# Mutations in a minibinder against peptide deformylase

The starting design is a 67-residue, three-helix minibinder modelled against peptide deformylase from Caligidae. The target sequence may represent one domain of the protein.

Target: MRTTLYRCIHQPSKSWLELFDKRMQRAAKEMHQTLPPYEHVVQIGDPILRGKVEEIPLSEIKTPFINSIADKLLHVLKKYDAVGVSAPQIGTPIAMFAVGFTKSQIKSWSTETVAKEGMEPIDPPRVVINPRIDIIDSSSSTHREGCCSLYGFSAQVARYRKVLLKGYNIHGEAFEWLATDWTARIIQHEMDHLSGKLFIDPPTSTQTLEFNYWQSVNNRKGNFKMSYSGVGASHKLFPFKIFFRQS

Starting binder: MKLNAKFFSLFVEFFKHFTRSYGLARIEEYISYFANSDDPGDQEPARLMRAALAELRRQGIDPEKLN

Here is the predicted structure of the unmutated complex.
Amino acid sequence: MRTTLYRCIHQPSKSWLELFDKRMQRAAKEMHQTLPPYEHVVQIGDPILRGKVEEIPLSEIKTPFINSIADKLLHVLKKYDAVGVSAPQIGTPIAMFAVGFTKSQIKSWSTETVAKEGMEPIDPPRVVINPRIDIIDSSSSTHREGCCSLYGFSAQVARYRKVLLKGYNIHGEAFEWLATDWTARIIQHEMDHLSGKLFIDPPTSTQTLEFNYWQSVNNRKGNFKMSYSGVGASHKLFPFKIFFRQS
Amino acid sequence: MKLNAKFFSLFVEFFKHFTRSYGLARIEEYISYFANSDDPGDQEPARLMRAALAELRRQGIDPEKLN
Repeated sequence: MRTTLYRCIHQPSKSWLELFDKRMQRAAKEMHQTLPPYEHVVQIGDPILRGKVEEIPLSEIKTPFINSIADKLLHVLKKYDAVGVSAPQIGTPIAMFAVGFTKSQIKSWSTETVAKEGMEPIDPPRVVINPRIDIIDSSSSTHREGCCSLYGFSAQVARYRKVLLKGYNIHGEAFEWLATDWTARIIQHEMDHLSGKLFIDPPTSTQTLEFNYWQSVNNRKGNFKMSYSGVGASHKLFPFKIFFRQS
Repeated sequence: MKLNAKFFSLFVEFFKHFTRSYGLARIEEYISYFANSDDPGDQEPARLMRAALAELRRQGIDPEKLN
């Protein structure tokens, strides 16, 4: 018994990991529970958002287990029409995030703002594993940010203008990414999630914190509903996107 | 191999979050589900989850206080 378990733990095959995950998902379904990685974004109050994350051993990056988390992260990014989602936001305490910024998302901004903020596409989306950043230009820019984990809220947030991102892609290949302006903002937002930080944390002033739909609450006499399942085509009545709110 | 040690470390962190989210009583329901299963393959999940609880306690983390 112990020897068999010891061999499974110390020398797992990909089929063992897949079987374990499938068995857990089956058990959860029978118990009417949902297990991470989630197909939704967790909300403020969930301890995972303030917790420690684990770096992924380089030898594990290409395993089906890690790839399934990356796939779910990309799925959630699209489902929420977001520009960034971190692994803790889908209930997984690992050093991974995904970022994406499509031409369609950029078109929601004025051409003046796109030019001023240096908005550039990130398409296809990029998964970054075990990320680290170096600050290259420590001058800062302030812009209104939101977060899927504080759904409907935004605040004015200062970010460094230029960072060098180092990490690994889903193929286990090391890369460097010199990011500026809007792209640097997106990356720093996601890096914060991996440190248990949220965009409302100091030095951000909570005096700039806004519920984006406060006028709708008043106009509906408090009868206001929000869905936390994403902003797909069926949810366009209440669009919310990270970094998409015109300030 | 780093896979074995690092895999178990990752599993323990997932398991700690799972225990924090659902509570120890729910975790024990999963263990019982697998331990009582007719599928011999379900005995391994039960043992792995028990090992993770033991590892949390060895680290000084009380699973009853995570939730």

Binder helix 1 lays F7, F11, F14 and F18 along a hydrophobic surface that includes target W16, F20, M24 and F65. Helix 2 sets Y30, Y33 and F34 around target A27, while the binder's D39 and D42 form salt bridges with target R23. All structures and outcomes here are computed predictions, untested by experiment.

Each variant is compared with its parent, the best design up to that point.

## F34->W

What happens when F34 in helix 2 becomes tryptophan?

Prediction: The mutation is predicted to destabilize the complex greatly. F34 rests against target R23, M24 and A27, whereas the variant cannot be placed reliably on the target. The larger ring may not fit against this helix.

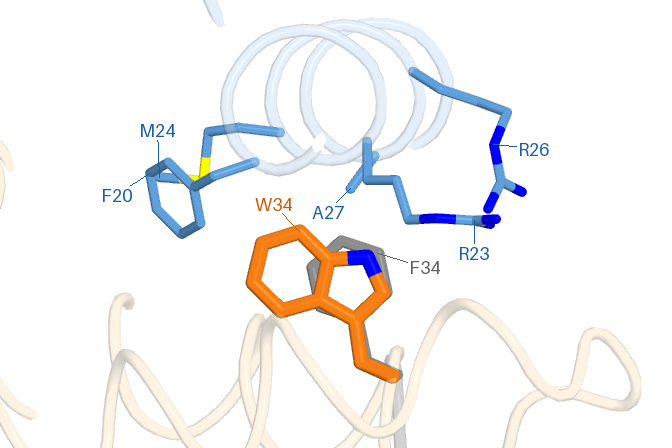
F34->W near target R23, M24 and A27, with the old side chain gray, the new one orange and target residues blue. Dashes in these pictures mark polar contacts in a single prediction; the discussion ignores those that don't recur across predictions.

## E13->V

How does valine compare with E13 in helix 1?

Prediction: Valine is predicted to stabilize the complex greatly, and this variant becomes the parent. E13 lies close to target E54, another negative charge. Valine keeps that contact and probably relieves the repulsion. Elsewhere, binder N4 gains hydrogen bonds to target H10 and Q11, and binder K6 to target S59.

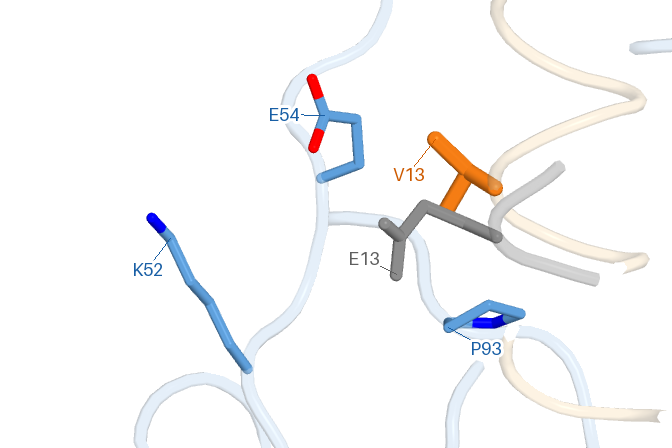
E13->V beside target K52, E54 and P93.

## P45->L

What does leucine do in place of P45 in helix 3?

Prediction: It is predicted to be very damaging. Both side chains touch target F20 and R23, but with leucine the binder shifts and its N4 loses target Q11. The extra bulk may be hard to accommodate where these helices meet.

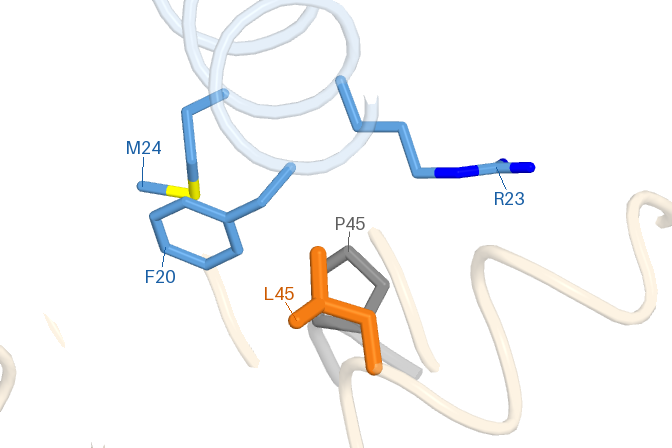
P45->L with target F20, R23 and M24.

## K6->R, F8->M and E44->P

How do two mutations in helix 1 combine with a proline in helix 3?

Prediction: Together they are predicted to destabilize the complex severely. In the parent, K6 contacts target S59 and E60, F8 meets target Y6, and E44 meets target W16. None of the replacements holds a steady contact, and the binder moves. No single mutation can be blamed.

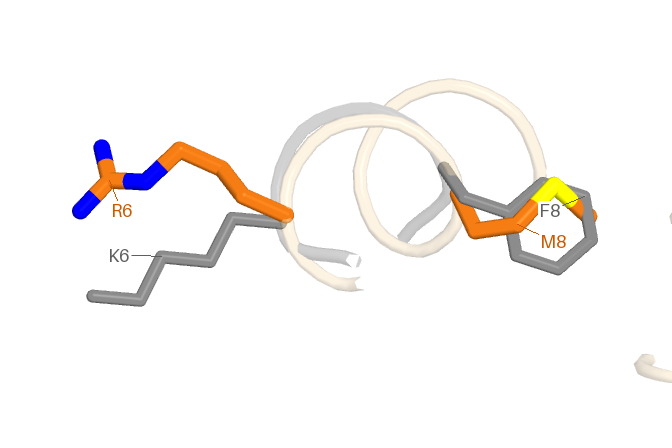
K6->R and F8->M, with the old binder laid onto the new pose and no target residue close enough to draw.

## F14->L

What if F14 in helix 1 becomes leucine?

Prediction: A large destabilization is predicted. F14 sits among target F65, I69, T92, P93 and I94. Leucine no longer reaches either isoleucine, suggesting that it fills this hydrophobic patch less well in the same pose.

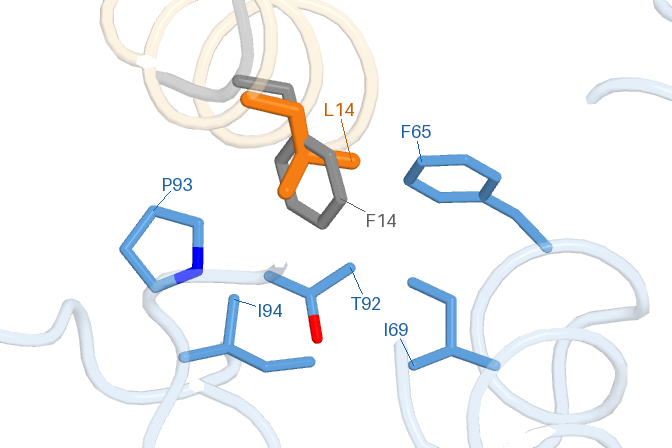
F14->L among target F65, I69, T92, P93 and I94.

## F14->A

How does alanine fare at the same position?

Prediction: Alanine is predicted to be tolerated, with little net change, and the parent stays. Of the old patch it touches only target F65, but the binder shifts, bringing its F7 onto target W16 and its L10 onto target T63 and P64. These contacts may offset the missing ring.

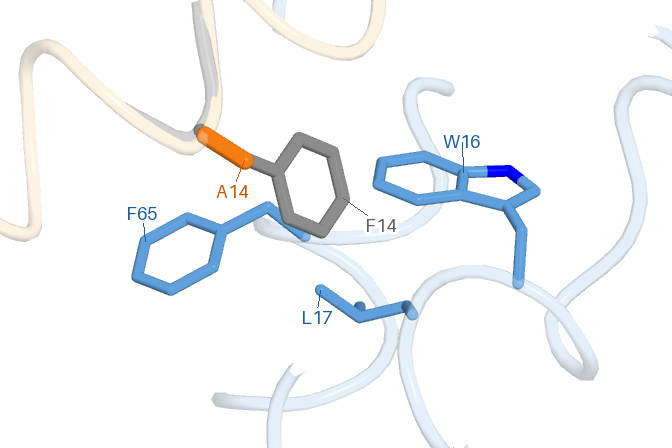
F14->A near target W16, L17 and F65, with the old binder laid onto the new pose.

## H17->Y

What follows from replacing H17 in helix 1 with tyrosine?

Prediction: The mutation is predicted to be damaging. Histidine lies against target I48 and P93, while tyrosine meets target F65 and I94. Binder N4 also loses its hydrogen bonds, a cost the new aromatic packing may not repay.

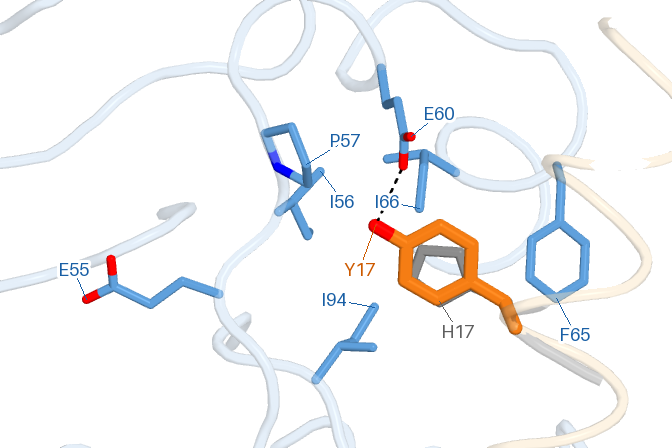
H17->Y near target E60, F65 and I94, with the old binder laid onto the new pose.

## M1->L

What is the effect of leucine at the binder's N-terminus?

Prediction: It is predicted to be neutral and is not kept. M1 only grazes target W16 and leucine finds no lasting partner, so little seems to be at stake here.

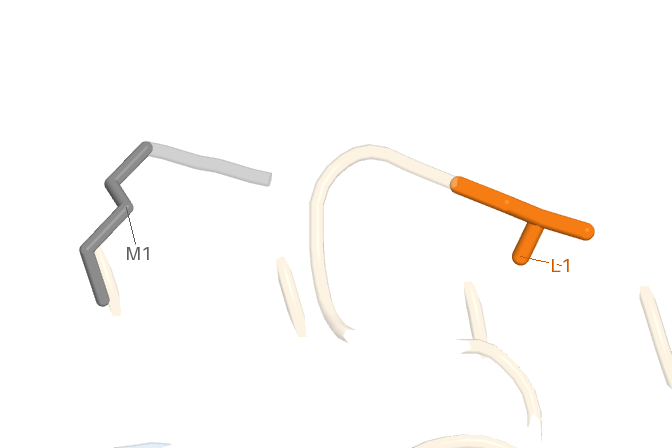
M1->L, with the old binder laid onto the new pose and no target residue near enough to show.

## H17->S, Y30->F and G41->Q

What comes of these mutations, one in each helix?

Prediction: The set is predicted to be tolerated, and the parent is unchanged. S17 keeps target P93 but loses target I48. F30 retains the ring's packing but lacks the hydroxyl that bonds to target Q33, while Q41 adds a hydrogen bond to target R23, which glycine hardly reaches. Gains and losses may cancel.

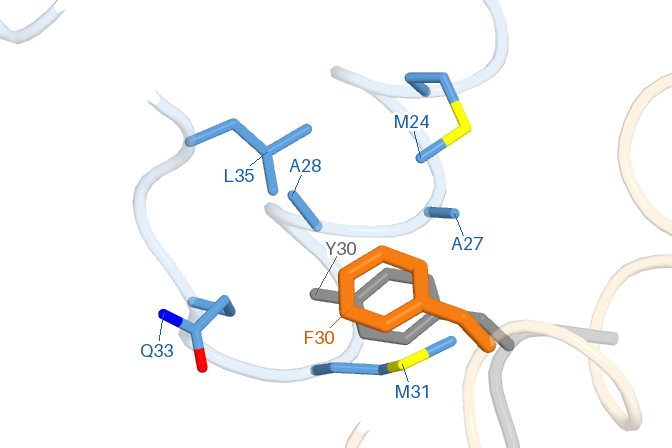
Y30->F against target M24, A27, M31 and Q33.

## R26->W, Y30->F and D42->E

How does Y30->F fare alongside mutations at binder R26 in helix 2 and D42 in helix 3?

Prediction: This combination is predicted to be highly damaging. The parent's R26 and Y30 hydrogen-bond to target Q33, and its D42 pairs with target R23 and R26. Disturbing these polar links together may be costly, but the variant has no dependable pose to reveal the cause.

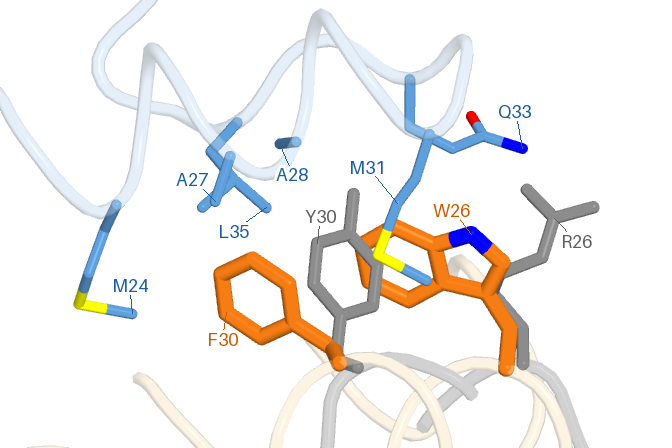
Y30->F and R26->W near target M31, Q33 and L35.

## F14->I

What does isoleucine do at binder position 14?

Prediction: It is predicted to destabilize the complex sharply. Of the ring's partners, only target F65 remains. The binder shifts, and its K6 loses target S59 and E60. The branched side chain may neither replace the ring nor allow the compensation seen with alanine.

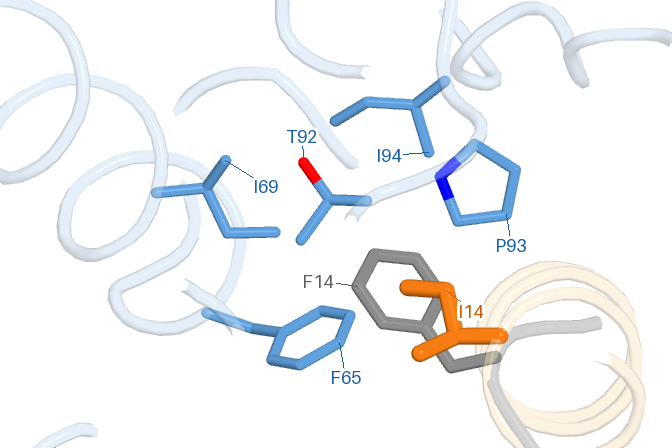
F14->I with target F65, I69, P93 and I94.

## F7->E

What happens when F7, early in helix 1, becomes glutamate?

Prediction: The change is predicted to be very damaging. F7 nestles against target P12, L17 and F65. Glutamate instead touches and hydrogen-bonds to target W16, and binder N4 loses its hydrogen bonds. In this pose, the new bond seems a poor trade for hydrophobic packing.

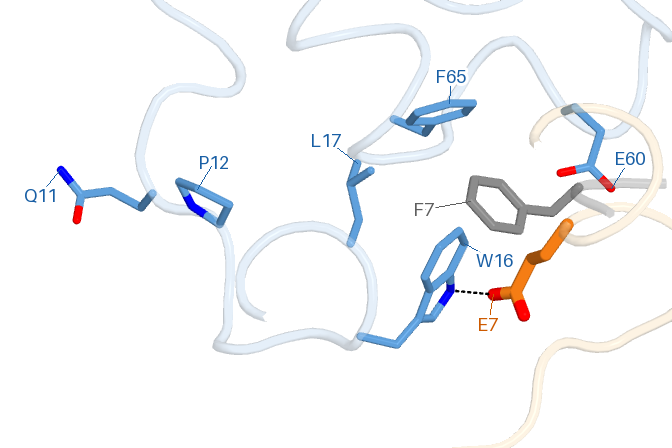
F7->E near target P12, W16, L17 and F65.

## F7->E, L10->E and Y22->M

What if F7->E comes with two other mutations in helix 1?

Prediction: The trio is predicted to be advantageous and becomes the parent. The binder settles differently, with E7 against target W16. Position 10 leaves target P57 and E60 to touch target P64 and form a salt bridge with target K14. Position 22 exchanges target Q33 and Y38 for the nonpolar L35 and P36, which suit methionine. Binder F14 now faces target L5, F20 and F65. Since F7->E alone is damaging, its companions evidently matter, though their roles cannot be separated.

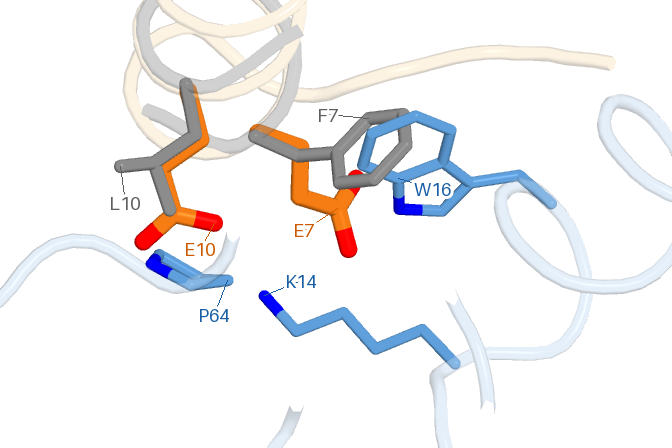
L10->E and F7->E near target K14, W16 and P64, with the old binder laid onto the new pose.

## F18->L

How does leucine compare with F18 in helix 1?

Prediction: Leucine is predicted to be tolerated but is not carried forward. F18 leans on target M24 and L35, whereas leucine only brushes target F20, M24 and P36. Binder E10 also loses its salt bridge. The contacts do not explain why this costs so little.

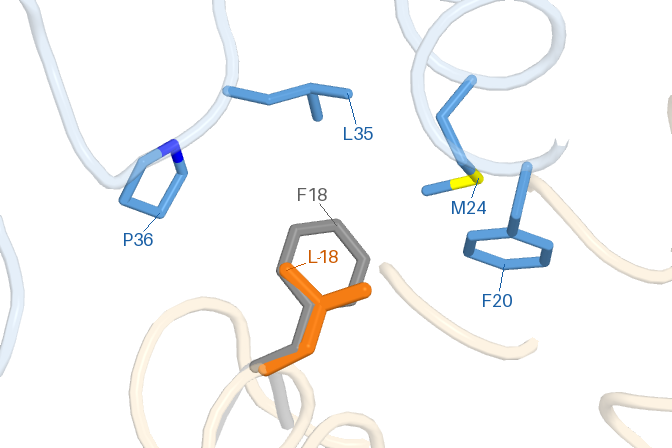
F18->L among target F20, M24, L35 and P36.

## F14->D, D42->G and P45->A

What results from an acid at binder position 14 and smaller residues in helix 3?

Prediction: Stability is predicted to stay about the same, and the parent remains. D14 trades aromatic packing for hydrogen bonds to target T63 and the backbone of target F65. G42 gives up the salt bridge to target R23, and A45 scarcely reaches target F20 and R23. The new bonds may balance these losses.

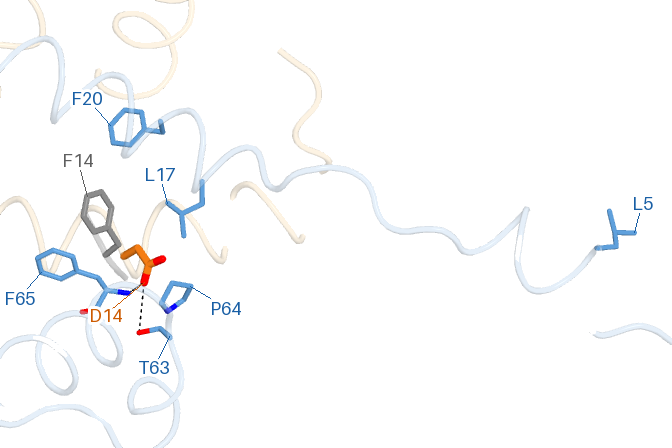
F14->D near target F20, T63, P64 and F65.

## E7->L, F11->V and H17->K

How does the complex respond to these mutations along helix 1?

Prediction: They are predicted to destabilize it greatly. The binder shifts, and position 7 moves from target W16 to target I9. V11 keeps target W16 but loses target F20. K17 forms a salt bridge with target E60 but lacks histidine's contacts with target F65 and I94. Lost packing is a plausible cause, though no mutation is isolated.

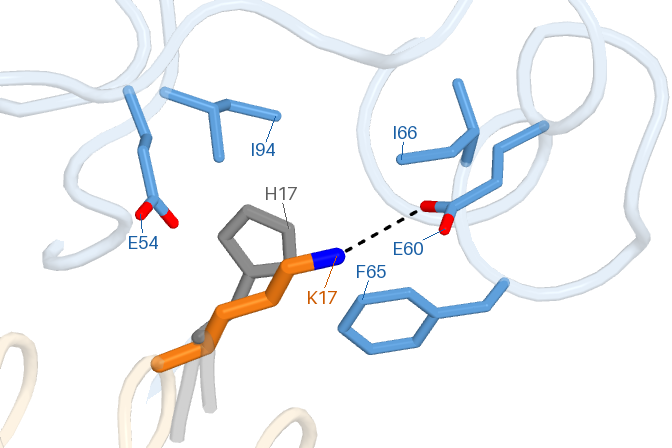
H17->K near target E60, F65 and I94.

## F14->A with E7, E10 and M22

What does alanine at position 14 do in the current parent?

Prediction: Here it is predicted to stabilize the complex, and it is kept. Position 14 gives up target L5 and F20, keeps target F65 and gains target W16. Binder E10 trades its salt bridge with target K14 for packing and a hydrogen bond with target W16. The small side chain may let helix 1 fit better around that tryptophan.

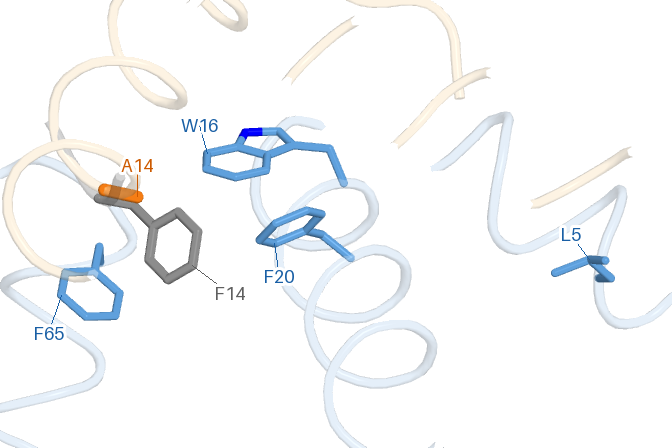
F14->A with target L5, W16, F20 and F65.

## F7->E, L10->E, E13->V, F14->A and Y22->M together

The best design overall carries these five mutations. It is predicted to form a far more stable complex than the starting design, with a confidently modelled interface.

Final binder: MKLNAKEFSEFVVAFKHFTRSMGLARIEEYISYFANSDDPGDQEPARLMRAALAELRRQGIDPEKLN

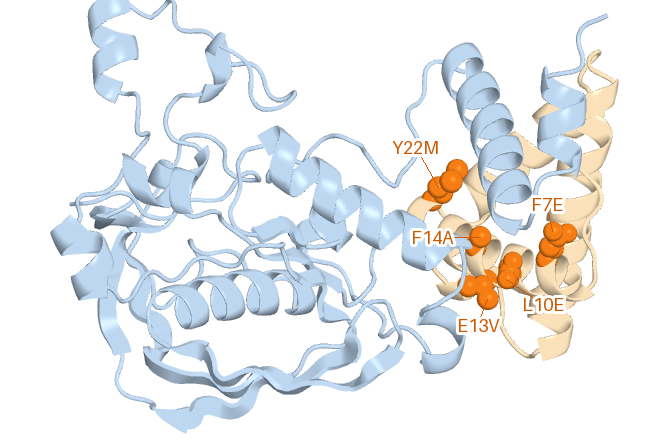
The final complex, with the target pale blue, the binder pale orange and side chains that differ from the start as orange spheres.

## What does this target want from a binder?

The predictions favor hydrophobic packing along the target helix running from W16 to M31. Binder F11 covers target W16 and F20, while binder Y30, Y33 and F34 surround target A27. Nearby, binder D39 and D42 complement the target's arginines, although losing D42 is tolerated in one combination.

On helix 1, the clearest single gain comes from valine in place of glutamate at position 13, which faces acidic target residues. Binder E7, E10 and M22 are favored as a group. Position 14 depends on the pose: with the earlier parent, alanine matches phenylalanine while leucine and isoleucine fare far worse, but after the group is added, alanine beats phenylalanine.

The predictions argue against bulkier residues such as tryptophan at binder position 34, leucine at 45 or tyrosine at 17, and against introducing E7 alone.